# A minibinder interface on Shimwellia H-NS/stpA-binding protein 2

The binder covers a mostly helical surface of H-NS/stpA-binding protein 2 from Shimwellia. Two isoleucines and a tyrosine form a hydrophobic patch, beside which lie an aspartate, two arginines, a tryptophan and the end of the target chain. The binder is a 90-residue minibinder. All structures here are computer models, and every effect on binding is predicted from them rather than measured.

Target sequence: MLMTVLDYILKFRKINNLESLEKLFDHLNYSLTDSAEIINMYRAADHRRAELVSGGKLFDPGQVPKTIWRFVQ

Starting binder sequence: MKAKSEEKSKKLFSYLEKTGISNIDKAIDYILEVLNEYKDDEELADKLAPYLIRILLRFFEEDDEDFDTPENIEEFYDDVNKVVEELKKQ

Computed backbone of the complex, before any changes:
């Protein structure tokens, strides 16, 4: 079963701070083995990082304003 | 020695190269050269790999018809080098 980018965004939305997000990211990065799923997870984690640095504002997939990416580490 | 992190990165890059995106192979080659430079510092290389892959993914996220230009490739190189310098300070 392969989780999509949206599936991972919804999973990450249960987390409301960057520190906890990075812990889950590190765990998934270590444990996942399927290349497509890892890429989906990476994209979703960056999406959630963008939401969290925007005061928790939720963005639909593909709708993060480009100006936000300068604040994502 | 240990190939776990390097093997994972190679699998991810192979997957990404199959997308057919123009110049993604050049971008991947640059990342691999950077990671090879730090192969003797496994802790740093393991920290760098996911960051560099994230930079790659953001750069190729859109269907960008202008990526083939030298200016766009140089921007990618600058972003990678900035992350390398930042993580070396840590």
């Amino acid at each position: 079963m392969l989780m999509t980018v949206l599936d991972y965004i919804l999973k990450f939305r249960k987390i409301n701070n960057l520190e906890s997000l990075e812990k889950l990211f590190d765990h998934l990065n270590y444990s996942l083995t399927d290349s497509a799923e890892i890429i989906n997870m990476y994209r979703a984690a960056d999406h959630r990082r963008a939401e969290l640095v925007s005061g928790g504002k939720l963005f639909d997939p593909g709708q993060v304003p480009k100006t936000i990416w300068r604040f994502v580490q | 020695m240990k190939a776990k992190s390097e093997e994972k990165s190679k699998k991810l890059f192979s997957y990404l190269e199959k997308t057919g995106i123009s110049n993604i192979d050049k971008a991947i080659d640059y990342i691999l050269e950077v990671l090879n430079e730090y192969k003797d510092d496994e802790e740093l290389a393991d920290k760098l790999a996911p960051y560099l892959i994230r930079i790659l993914l953001r750069f190729f996220e859109e269907d960008d018809e202008d990526f083939d230009t030298p200016e766009n490739i140089e921007e990618f190189y600058d972003d990678v080098n900035k992350v390398v310098e930042e993580l070396k300070k840590q």

In the starting model, binder helix 1 sets L12, Y15 and L16 around target I39, while K8 hydrogen-bonds to the target backbone. Helix 3 places P50, I53 and L57 against target Y42, and both R54 and R58 form salt bridges with target D46. Each step applies one or two substitutions to the reference, meaning the best design so far, and is compared with it. Residues belong to the binder unless marked as the target's.

## Helices 1 and 3 around target I39 and D46

Step 1 is Y15V. With this substitution, the reference is predicted to remain the better binder by far. Y15 lies against target S35, A36 and I39, whereas the valine variant cannot be placed reliably on the target. Valine offers less surface than tyrosine, but without a dependable model the cause of the loss is unclear.

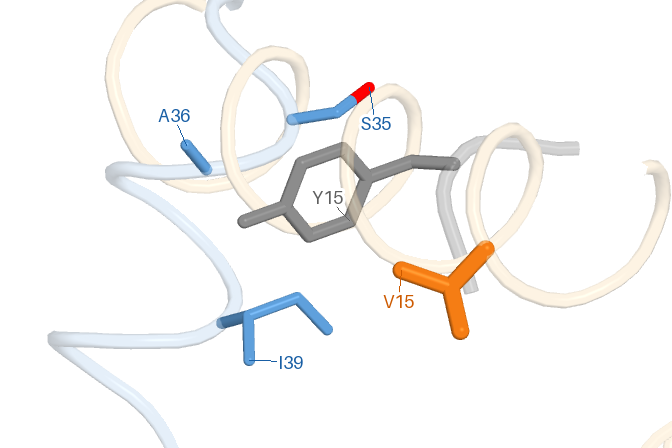
Y15V is overlaid on the earlier pose beside target S35, A36 and I39, with the old side chain gray, the new one orange and target residues blue. These views use one predicted model apiece and draw its polar contacts as dashes; some don't hold up in repeat predictions, and the text doesn't count them.

In step 2, the sequence containing Y51A+R58K is predicted to bind much more loosely. In the reference, Y51 rests on target Q73, and R58 pairs with target D46 while lying against target W69. The variant has no trustworthy binding arrangement. Alanine removes an aromatic ring, and lysine keeps the charge but lacks arginine's flat guanidinium group; either could contribute.

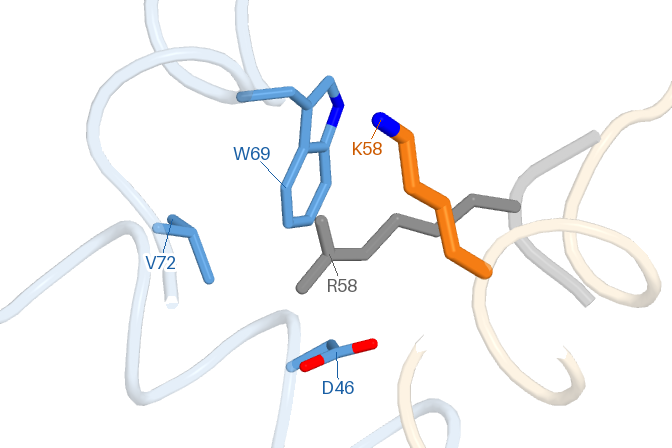
R58K is overlaid on the earlier pose near target D46, W69 and V72.

Under L16R, step 3, the computed affinity falls sharply. L16 makes a hydrophobic contact with target I39, and the arginine variant finds no well-defined position. A charged group is probably costly to bury against isoleucine, which offers it no polar partner.

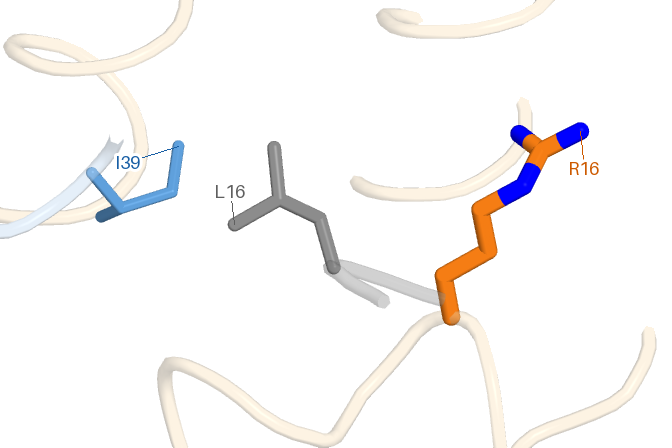
L16R is overlaid on the earlier pose next to target I39.

The Y15V+D40K variant of step 4 is expected to bind better, and it becomes the reference, with both substitutions carried forward. V15 meets target S35, A36 and I39, as the tyrosine does, while loop position 40 has no persistent target contact as either aspartate or lysine. Since Y15V alone fares badly, D40K makes the difference when valine is present. The contacts do not show how, although a change in overall charge or loop behavior is possible.

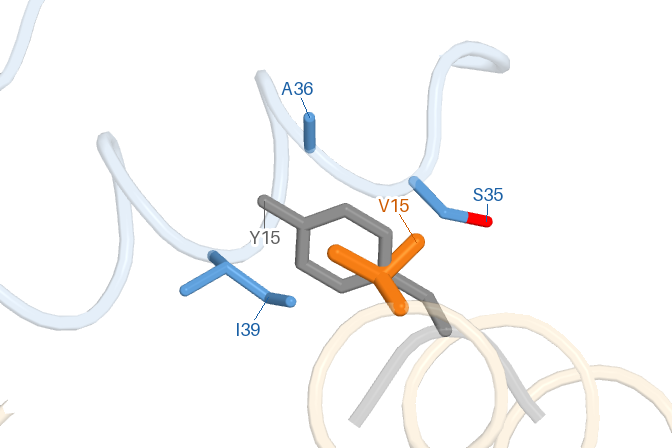
Y15V is shown with target S35, A36 and I39.

Step 5 introduces L12V+R54K, and predicted binding goes down steeply. L12 sits against target S35 and I38. R54 contacts target Y42, D46 and the like-charged R49, forming a salt bridge with D46 and a hydrogen bond to the backbone of target Q73. No reliable complex emerges for the variant. Both substitutions preserve chemical class but shorten reach, which may matter at either site.

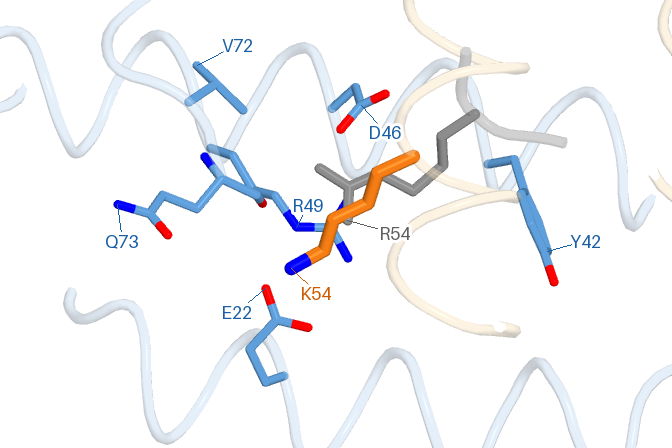
R54K is overlaid on the earlier pose among target residues including Y42, D46, R49 and Q73.

## The end of helix 3 and the adjoining loop

Step 6 evaluates E65F, which is modelled as binding far more weakly than the reference. This loop position makes no lasting contact with the target before or after, so the contacts leave the result unexplained. Replacing a charged loop residue with a hydrophobic ring might affect the binder's own conformation.

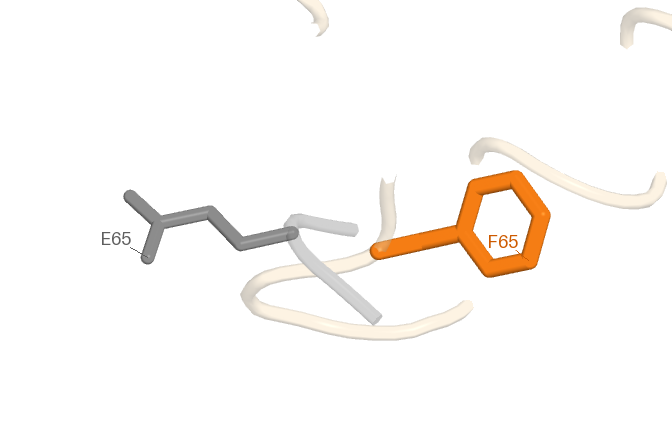
E65F is shown with no target residue close enough to draw.

If F60W is made, as in step 7, the reference is expected to stay well ahead. F60 has no consistent target contact, and the tryptophan only grazes target I39 and R43. The larger ring gains little packing and may disturb the neighboring interface.

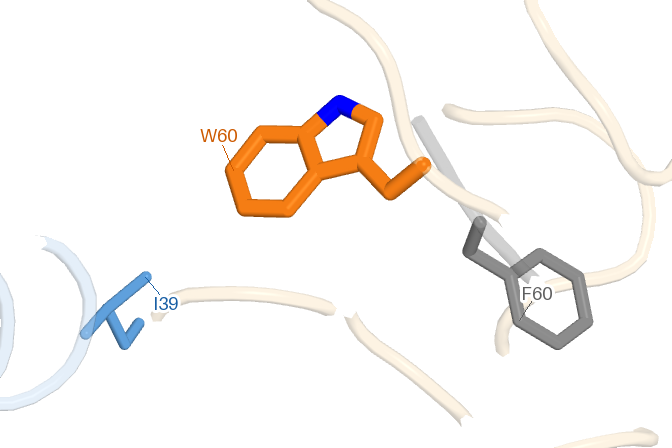
F60W is shown beside target I39.

In step 8, the sequence containing L57Y+F60A binds much more loosely in the prediction. L57 nestles among target I39, Y42 and R43, with a backbone hydrogen bond to R43, and the variant cannot be positioned with confidence. Tyrosine may be too long or too polar for this site, though the loss of the ring at position 60 could also be responsible.

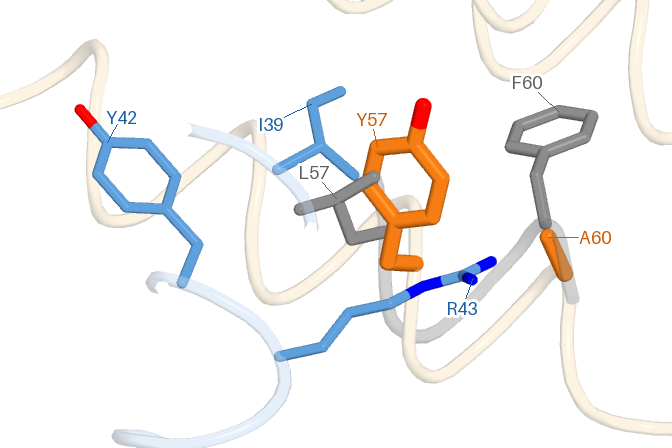
L57Y+F60A is shown with target I39, Y42 and R43.

## Target Y42 and the margins of the site

Under L12W+P50L, step 9, the modelled affinity drops a long way. Position 12 moves from target S35 and I38 to target Y42, and L50 touches target F25 as well as the Y42 that proline contacts. The binder shifts: K11 gains a hydrogen bond to the backbone of target N29, and K18 meets target S35 and I39. However, L16 leaves target I39 and R54 leaves target Y42. The added bulk appears to trade a better fit for these new contacts.

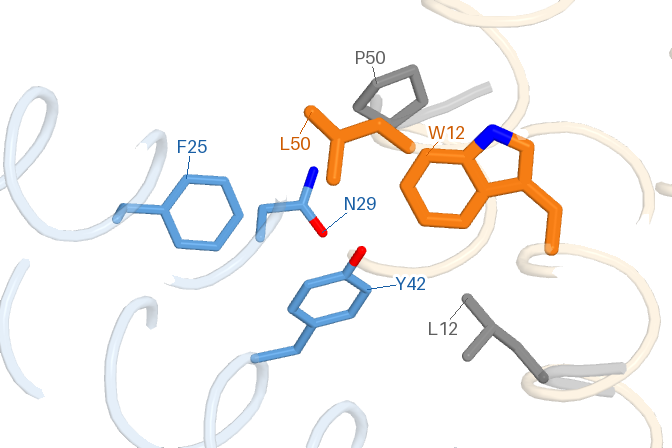
L12W+P50L is shown with target F25, N29 and Y42, with the old binder overlaid on the new pose.

The K8E+F60D variant of step 10 is predicted to bind far worse and is dropped. K8 donates a hydrogen bond to the backbone of target N29, while F60 has no regular target partner. The variant's placement is uncertain. Glutamate cannot replace lysine as a donor, and aspartate may destabilize helix 3, but the two effects cannot be separated.

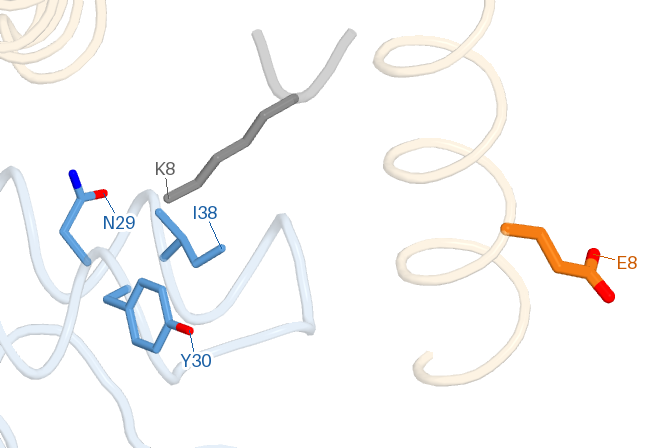
K8E is overlaid on the earlier pose near target N29, Y30 and I38.

With R58M in step 11, computed binding goes down markedly. R58 forms a salt bridge with target D46 and leans on target W69, whereas the methionine variant yields no dependable complex. Methionine could in principle lie against tryptophan, so the loss suggests a role for arginine's charge or guanidinium shape.

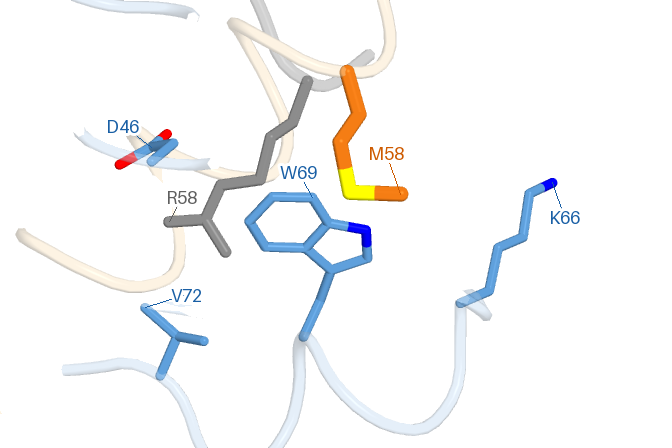
R58M is shown with target D46, K66, W69 and V72.

Step 12 evaluates Y51E, which is expected to bind far more weakly than the reference. Y51 only brushes target Q73 in the reference, yet the variant has no convincing placement. So light a contact hardly explains the result. The ring may support the binder's fold, or a negative charge may be unwelcome near the target's terminal carboxylate.

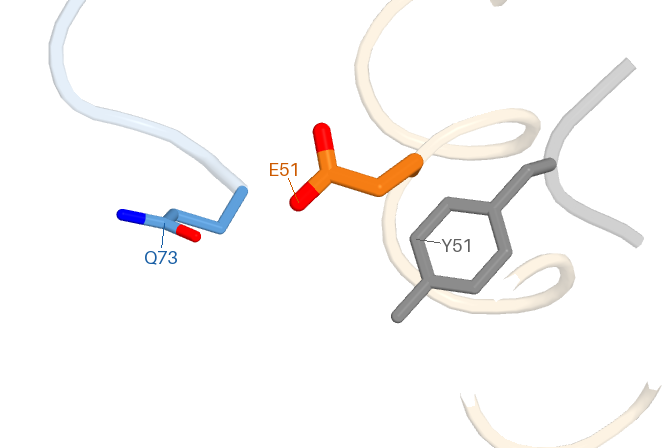
Y51E is overlaid on the earlier pose beside target Q73.

## Helix 1 and the hydrophobic patch

If K11H is made, as in step 13, the reference is predicted to remain the better binder. Lysine and histidine both make marginal contact with target S35, and elsewhere R58 gains packing against target D46. These contacts do not account for the decline, which could reflect lost positive charge or histidine's lower helix propensity.

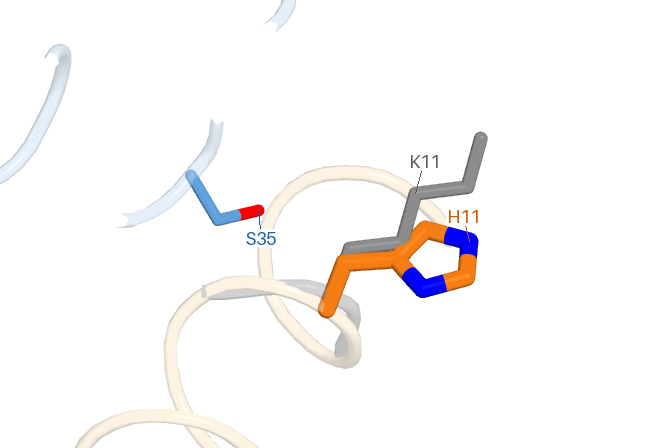
K11H is shown beside target S35.

In step 14, the sequence containing L16F+I53Q is modelled as binding much more loosely. L16 rests on target I39 and I53 on target Y42, but the variant settles into no clear arrangement. Phenylalanine may crowd the first contact, and polar glutamine may weaken the second. Neither is tested alone.

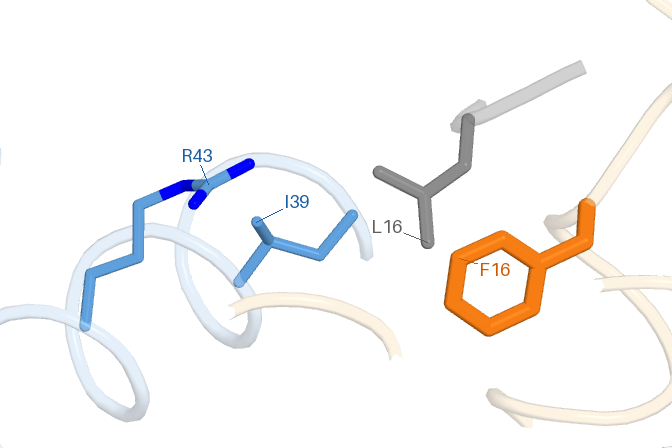
L16F is overlaid on the earlier pose near target I39 and R43.

Under S9M, step 15, the predicted affinity rises, and the substitution joins Y15V+D40K in a new reference. Neither serine nor methionine holds a contact with the target, and L12 loses its contact with target S35, so the interface offers no direct explanation. Methionine favors helices more than serine does and may steady helix 1.

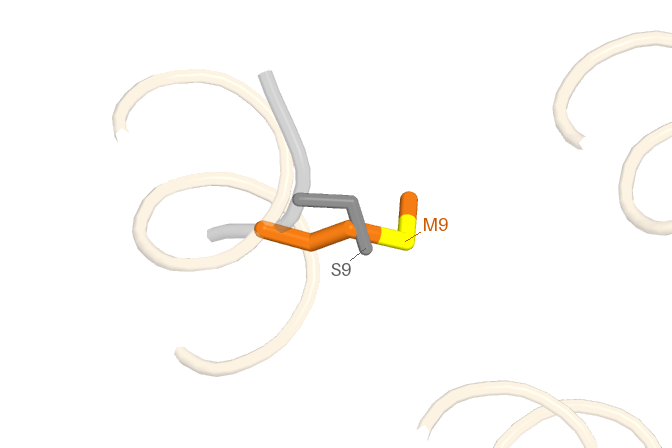
S9M is shown with no target residue near enough to draw.

## Helix 3 near target W69 and R43

Step 16 introduces R58I+E62Q, and expected binding goes down sharply. R58 lies against target W69 in the reference, while I58 just reaches target K66 and the binder sits differently on the target. Loop position 62 has no stable target contact in either form. Removing the arginine is the likelier cause, given R58M, but this pair does not isolate it.

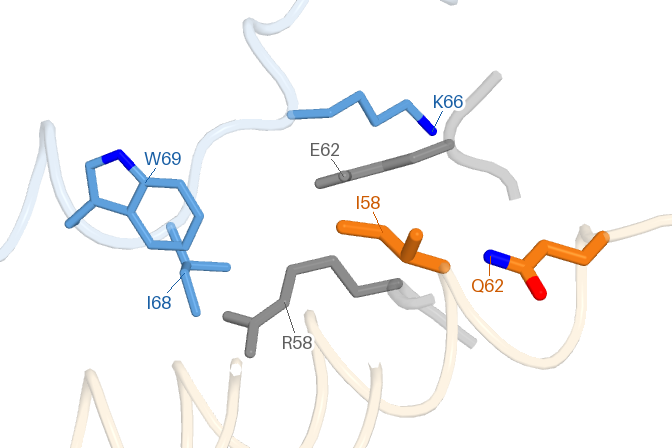
R58I+E62Q is shown with target K66, I68 and W69.

Step 17 evaluates E61A, which is predicted to bind about as strongly as the reference and is not carried forward. Both glutamate and alanine only skim target R43. Despite their opposite charges, E61 and that arginine form no salt bridge in the model, which may be why the carboxylate is dispensable.

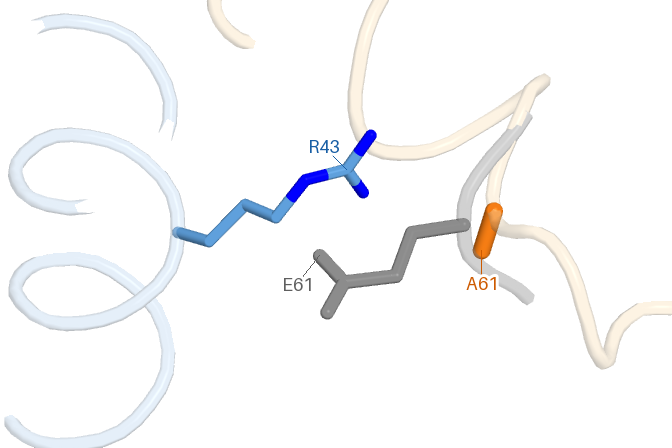
E61A is shown beside target R43.

## The whole interface

The best design overall is that of step 15, carrying S9M+Y15V+D40K. It is predicted to bind far better than the starting design, and its interface is modelled with confidence.

Final binder sequence: MKAKSEEKMKKLFSVLEKTGISNIDKAIDYILEVLNEYKKDEELADKLAPYLIRILLRFFEEDDEDFDTPENIEEFYDDVNKVVEELKKQ

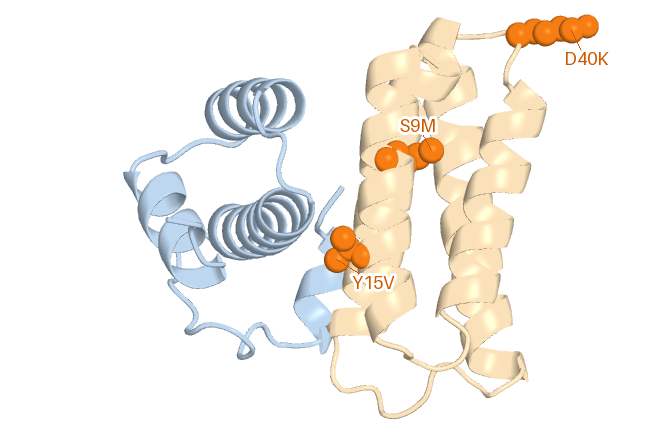
The final complex is shown with the target pale blue, the binder pale orange and the side chains of S9M+Y15V+D40K as orange spheres.

The predictions favor moderately sized aliphatic side chains over the target's hydrophobic patch: L12, V15 and L16 around target I39, P50 and I53 on target Y42, and L57 spanning both. At the margins they favor keeping the long, positively charged residues. K8 hydrogen-bonds to the backbone of target N29, Y30 and L32, and R54 engages target D46 and the backbone of target Q73. R58 rests on target W69, and every variant replacing it fares much worse, although its starting salt bridge is not among the final contacts. Evidence for positions 8, 12, 50, 53, 54 and 57 comes only from contacts and paired substitutions.

The predictions disfavor charge at position 16, acid in place of Y51, and the variants that add bulk over the hydrophobic patch. Positions with little or no target contact also need care, since F60W, E65F and K11H all lower predicted binding. The favored binder keeps its aliphatic contacts and both arginines, carries methionine at position 9, and takes valine at position 15 together with lysine at position 40.